Biochemist: The target is Rpo3, a DNA-directed RNA polymerase subunit from Pyrobaculum islandicum, and the binder is a nanobody.

Target sequence: MPKATIVEKTPLFLKAVIEGAYPSLVNSIRRVIISELPVMAIDYVVIVSNTSVMYDEMLAHRLGLVPLTTPLQALPPIEDCETGLVDPSECTVRLMLQINAESDKIVYSGDLVSERPDVVPVYKDIPIVKLVKGQSIILEAYAKLGRAKEHAKWQAALASYYYYPRIKVLDEKCKEECKDICKELTNPFECTFNKAWTCRDICGDRLIVEWDRYKYVFWVESFGNYDVETALREAFRILKKKFSDFITTLTQKAGSLVETKV

Starting nanobody: QVQLVETGGGLVQPGGSLRLSCTASGFTFSDYAMNWVRQAPGKGLEWLSRISGSGGSTRYADSVKGRFTISRDNAKNTLYLQMNSLQPDDTAVYFCARVTTREWSKTQIKFMYYDYWGQGTQVTVSS

This is the structural model for those sequences.
Amino acid sequence: MPKATIVEKTPLFLKAVIEGAYPSLVNSIRRVIISELPVMAIDYVVIVSNTSVMYDEMLAHRLGLVPLTTPLQALPPIEDCETGLVDPSECTVRLMLQINAESDKIVYSGDLVSERPDVVPVYKDIPIVKLVKGQSIILEAYAKLGRAKEHAKWQAALASYYYYPRIKVLDEKCKEECKDICKELTNPFECTFNKAWTCRDICGDRLIVEWDRYKYVFWVESFGNYDVETALREAFRILKKKFSDFITTLTQKAGSLVETKV
Amino acid sequence: QVQLVETGGGLVQPGGSLRLSCTASGFTFSDYAMNWVRQAPGKGLEWLSRISGSGGSTRYADSVKGRFTISRDNAKNTLYLQMNSLQPDDTAVYFCARVTTREWSKTQIKFMYYDYWGQGTQVTVSS
Repeated sequence: MPKATIVEKTPLFLKAVIEGAYPSLVNSIRRVIISELPVMAIDYVVIVSNTSVMYDEMLAHRLGLVPLTTPLQALPPIEDCETGLVDPSECTVRLMLQINAESDKIVYSGDLVSERPDVVPVYKDIPIVKLVKGQSIILEAYAKLGRAKEHAKWQAALASYYYYPRIKVLDEKCKEECKDICKELTNPFECTFNKAWTCRDICGDRLIVEWDRYKYVFWVESFGNYDVETALREAFRILKKKFSDFITTLTQKAGSLVETKV
Repeated sequence: QVQLVETGGGLVQPGGSLRLSCTASGFTFSDYAMNWVRQAPGKGLEWLSRISGSGGSTRYADSVKGRFTISRDNAKNTLYLQMNSLQPDDTAVYFCARVTTREWSKTQIKFMYYDYWGQGTQVTVSS
């Protein structure tokens, strides 16, 4: 049975030791977190006016990178939006940017006004562009749920893992020789697996790196669309659905083959 | 030739009402979302309202919500803005504008533009 021990947890970051899991399972969770979590992001804009020095394409690109809060329970599931089970208008959120500069000013992400109070910029102080007196930006931005596998702007989180290293120092001189790589050779959360092997290259037989094939340090960092707990729950929901769909496909095809041969 | 012509502007007292019309020609009117935008003297553009090509979906700026009503008659190729409870700060030139159906996709984000505008009609709210 897989076992997880929390090492560090904040709303936006989690680090844990995972034991008793195959690398394929841990990597499957990591891949789902990185590429398949749904978040709201601006997908297109309708430009009324842009007299700033920033080209329309660059302006829209910067807007697309603004993280938006994503209330997954209040939005239609992304699958229902993709299959057309719900009206496309229920799957989009309109944000308005309407700035006429009466003096020099910086346009911030917080200047976006959302039609949904629960889908707003995560950070209000992301600078978008500087306007001088007399310039304006007036546009409608439309956000939708998407996944990073379709486009990087929908990335919800980073995740990675490494094998839990156990370091045995046979010559204390190794600590000084490896200080630029690992400040604490025996700390598996600072001296990661790859760093430990780099130190092994320096110290040779004076440093022993051991590990268990089924023990990992796993971490997740949310970009703030939702907290890491929500991200992990969604990742496991997606993974569970992928296995369930696969089993359904196999049993339906197997049943179909039996019926046609019988 | 795409043309948009606004009419119905004029002088009105505070609290009064006015209906603007925008007559469209040179394109299939029902295929396009249409908008009202205004510009007060010495000020920048202010988006007011949008209506879908079919007329089934409408949106309003907070500054006019509840007072202004956008509508269209696709048989007459005409866009309307009913303006009620007018105040002096509603004084502006009012434009109708068409949104392109063409999407630009040179970056990670698609674009659409207000590609044709009328010449505008003046609305003055003064006692």

Which site are we considering?

Structural biologist: A patch of target strands, with a neighbouring helix and loops. None of these binders has been made or assayed; structures and binding effects alike are predictions. Numbering is sequential along each chain, not an antibody scheme. Each candidate is compared with the reference, the best design so far.

Biochemist: What are asparagine in place of Val99 and valine in place of Lys110, both in the binder's CDR3 loop, likely to do to binding?

Structural biologist: The starting design can't be placed reliably, so its contacts are unknown. The pair likely diminishes binding. Placement stays uncertain, leaving no structural explanation.

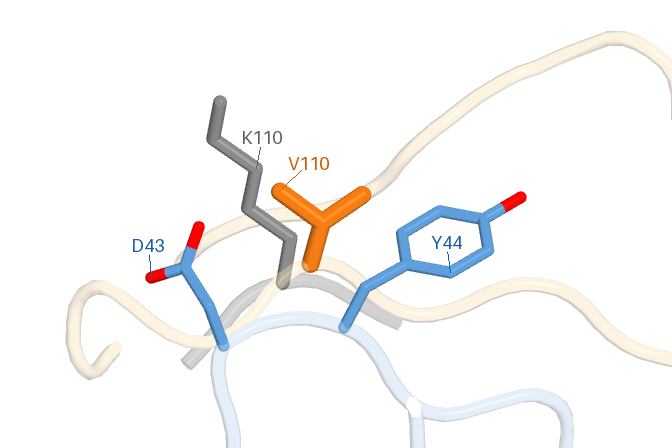
Valine (orange) in place of Lys110 (gray), with target Asp43 and Tyr44 (blue). Dashes in these pictures mark polar contacts in a single prediction; the text counts only contacts that most of the models share.

Biochemist: Would you expect isoleucine in place of Arg50, in CDR2, with tryptophan in place of Gln108, in CDR3, to loosen the hold?

Structural biologist: Again, the old contacts are unknown. No, the predicted hold is about unchanged. Trp108 hydrogen-bonds to target His61, makes a backbone hydrogen bond with Lys153, and lies against both, plus Gly64 and His151. Ile50 finds no consistent partner. These contacts bring no clear gain, so the start remains the reference.

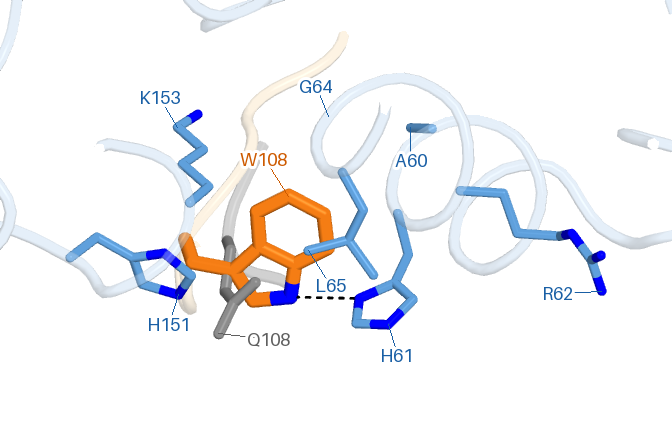
Tryptophan in place of Gln108, with target His61, Gly64, His151 and Lys153.

Biochemist: What happens when CDR3 carries asparagine in place of Val99 and glutamate in place of Met112?

Structural biologist: Neither original has contacts I can assign. Binding probably deteriorates. With no dependable model of the complex, I can't say why.

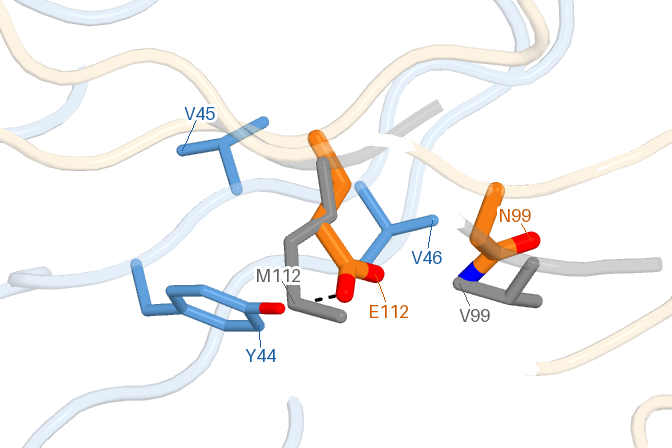
Glutamate in place of Met112 and asparagine in place of Val99, with target Tyr44, Val45 and Val46.

Biochemist: Is threonine in place of Val99, with asparagine in place of Gln108, favourable or unfavourable?

Structural biologist: Against the same unplaced start, it's predicted to be strongly favourable, and becomes the reference. Asn108 rests against target His151 and Lys153, while Thr99 just grazes Val46. The shorter amide may fit better, or threonine's hydroxyl may help CDR3 settle; I can't separate their effects.

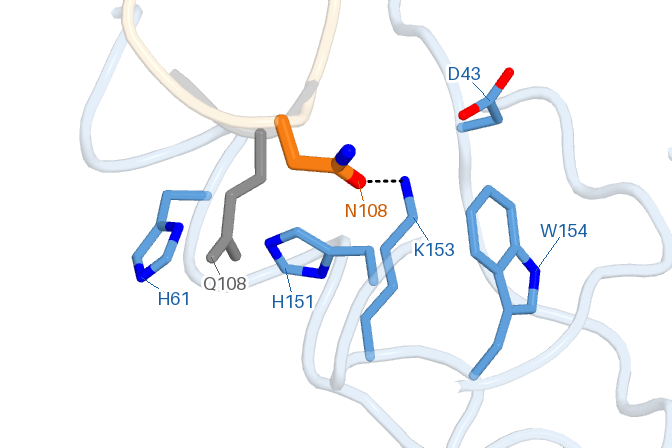
Asparagine in place of Gln108, with target His61, His151 and Lys153.

Biochemist: Give me a call on glutamine in place of Asn108 with proline in place of Lys110: keep, cut, or indifferent?

Structural biologist: Asn108 has those loop contacts, while Lys110 lies against target Tyr44 and pairs backbone to backbone with Asp43 and Val45. Cut; predicted binding worsens sharply. The binder loses its defined position. Proline lacks the backbone NH used in strand pairing, but the glutamine could also be responsible.

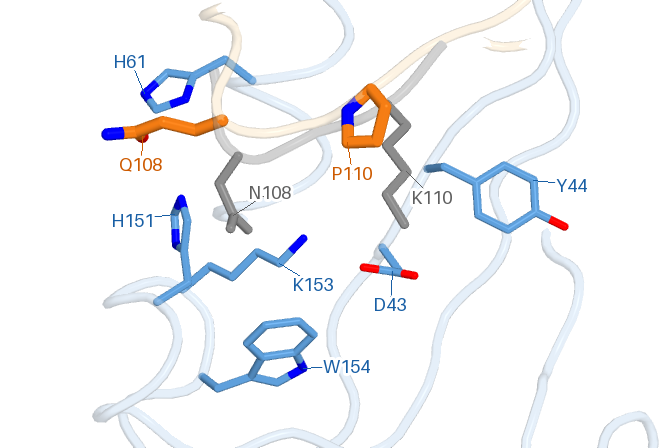
Glutamine in place of Asn108 and proline in place of Lys110, with target Asp43, Tyr44, His151 and Lys153.

Biochemist: What's glutamine in place of Asn108 likely to do alongside methionine in place of Lys110?

Structural biologist: The same contacts are at stake. It likely diminishes binding greatly, again with no reliable placement. Methionine can pair its backbone normally, so the longer amide at 108, the lost charge at 110, or both may matter.

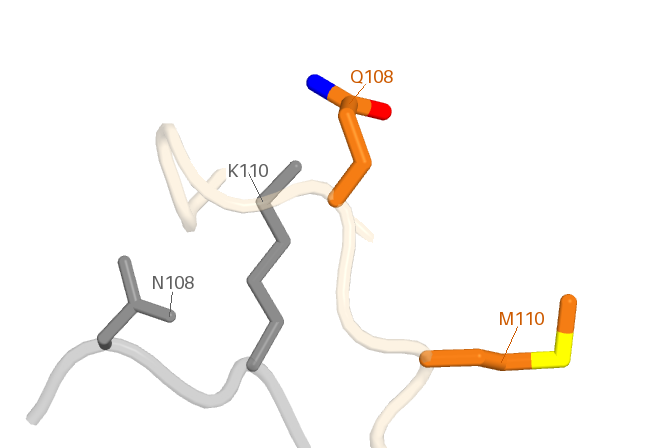
Glutamine in place of Asn108 and methionine in place of Lys110, with the old binder overlaid on the new pose.

Biochemist: Would you expect valine in place of Met112 to loosen the hold?

Structural biologist: Met112 touches target Tyr44 and hydrogen-bonds to the backbones of Val45 and Ile47. No, the modelled hold is about the same, and the reference keeps methionine. Valine preserves those contacts and adds Val46, with gains and losses elsewhere. Backbone pairing may count for more here than side-chain length.

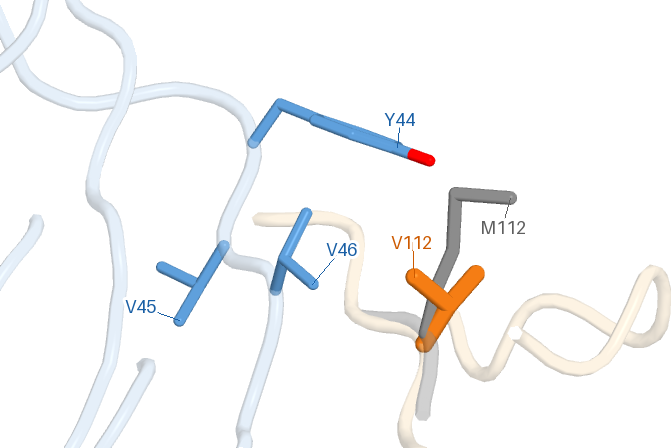
Valine in place of Met112, with target Tyr44, Val45 and Val46.

Biochemist: What happens to binding with aspartate in place of Phe111?

Structural biologist: That CDR3 ring sits against target Val45, Ile47 and Glu57. Binding probably deteriorates severely. No trustworthy arrangement emerges, plausibly because a carboxylate suits neither the hydrophobic residues nor the nearby acid.

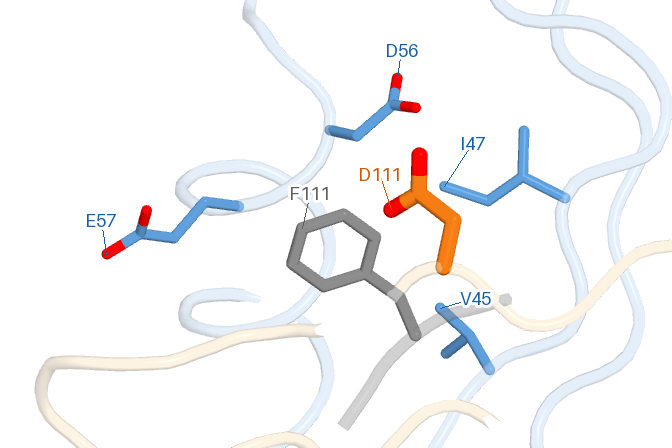
Aspartate in place of Phe111, with target Val45, Ile47, Asp56 and Glu57.

Biochemist: State whether isoleucine in place of Phe111 is favourable or unfavourable.

Structural biologist: It replaces the same ring between target strand and helix. Favourable, by prediction, and this becomes the reference. Ile111 retains the ring's partners and adds target Asp56 and Ala60, while binder Thr99 settles against Val46. A compact, branched hydrophobe seems to fit this space better.

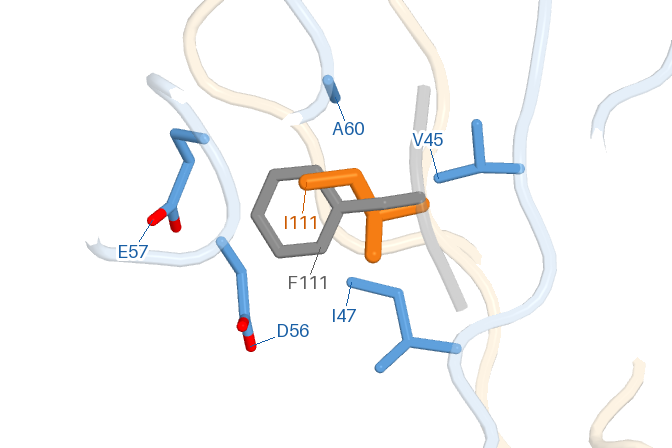
Isoleucine in place of Phe111, with target Val45, Ile47, Asp56, Glu57 and Ala60.

Biochemist: Your call on tryptophan in place of Arg59: keep, cut, or indifferent?

Structural biologist: In CDR2, Arg59 lies against target Arg94 and forms a salt bridge with Glu115. Keep; predicted binding improves, giving a new reference. Tryptophan loses the bridge but stays against Arg94. It removes a like-charge pairing, and its broad ring may suit arginine's flat, charged end.

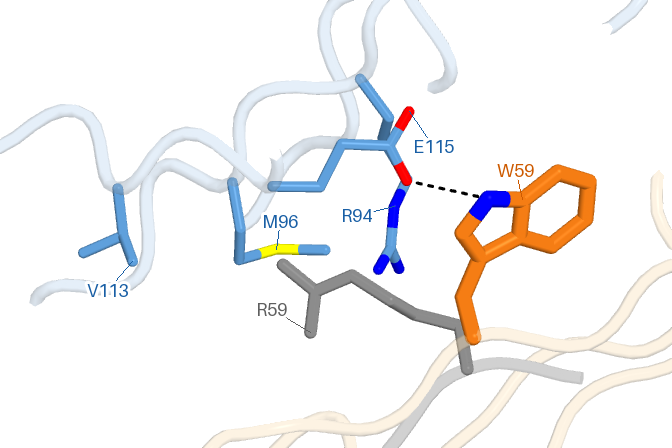
Tryptophan in place of Arg59, with target Arg94, Met96, Val113 and Glu115.

Biochemist: What's histidine in place of Tyr113 likely to do?

Structural biologist: This CDR3 tyrosine contacts target Ile47 and Asp56, hydrogen-bonding to the latter. Histidine likely diminishes binding greatly. It keeps that bond and the Ile47 contact but loses the packing against Asp56. Among other shifts, binder Arg50 loses packing with target Glu140 and its bond to Tyr142. Tyrosine's longer reach may seat the whole binder better.

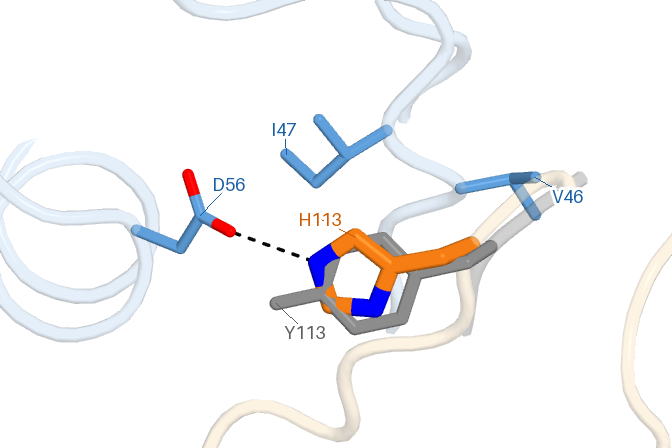
Histidine in place of Tyr113, with target Val46, Ile47 and Asp56.

Biochemist: Would you expect lysine in place of Asn35 to loosen the hold?

Structural biologist: Asn35, in CDR1, only brushes target Glu140. Yes, the predicted hold loosens drastically, and the binder's position becomes uncertain. Although lysine could complement that glutamate, there may be no room for its long side chain.

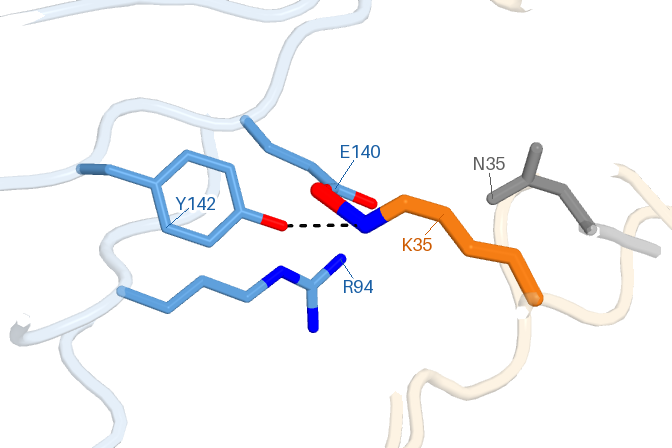
Lysine in place of Asn35, with target Arg94, Glu140 and Tyr142.

Biochemist: What happens when the binder carries aspartate in place of Trp59?

Structural biologist: Trp59 leans on target Arg94. Binding probably deteriorates. Aspartate keeps the contact and adds a salt bridge, but binder Arg50 now brings its positive charge against Arg94. That repulsion, or the lost aromatic surface, may outweigh the bridge.

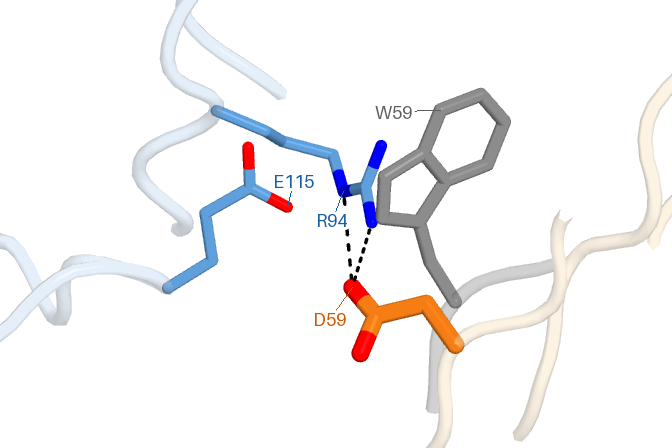
Aspartate in place of Trp59, with target Arg94 and Glu115.

Biochemist: Is tryptophan in place of Thr99 favourable or unfavourable?

Structural biologist: Thr99 nestles against target Val46. Strongly unfavourable, the prediction says. No convincing complex remains, perhaps because the bulky ring crowds the base of CDR3.

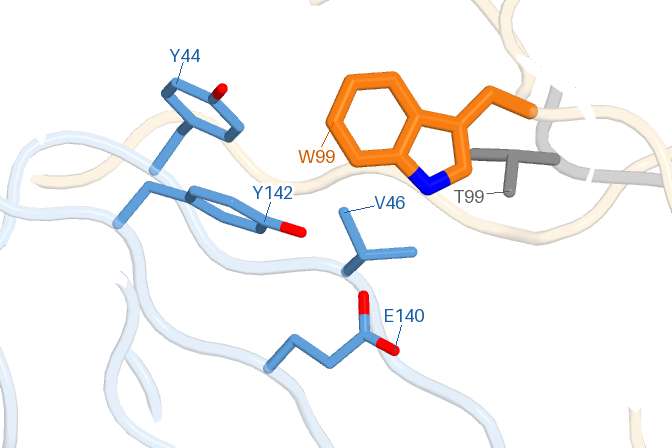
Tryptophan in place of Thr99, with target Tyr44, Val46, Glu140 and Tyr142.

Biochemist: Which candidate is best overall?

Structural biologist: The one carrying Trp59, Thr99, Asn108 and Ile111. It has a confidently modelled interface and is predicted to bind far better than the start.

Its sequence: QVQLVETGGGLVQPGGSLRLSCTASGFTFSDYAMNWVRQAPGKGLEWLSRISGSGGSTWYADSVKGRFTISRDNAKNTLYLQMNSLQPDDTAVYFCARTTTREWSKTNIKIMYYDYWGQGTQVTVSS

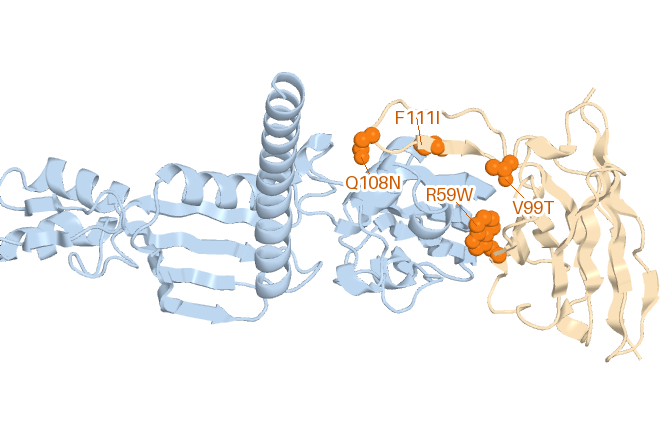
The final complex, with the target pale blue, the binder pale orange and side chains differing from the start as orange spheres.

Biochemist: So what does this target want from a binder?

Structural biologist: The predictions favour a CDR3 running alongside the target strand, with the backbones of Lys110 and Met112 pairing with target Asp43, Val45 and Ile47. Lys110 also forms a salt bridge with Asp43, and valine appears tolerable at 112. Binder Ile109 and Ile111 supply branched hydrophobes between strand and helix, while Tyr113 both packs against and hydrogen-bonds to target Asp56. Around that core, binder Arg50 and Tyr114 engage target Glu140, and framework Trp47 and Trp117 cover target Met96 and Val48.

They also favour tryptophan at binder position 59, facing target Arg94, and the small polar pair Thr99 and Asn108. They disfavour aspartate at 111 or 59, histidine at 113, lysine at 35, tryptophan at 99, and replacing Asn108 and Lys110 together. At this site, fit seems a better guide than simply adding an opposite charge.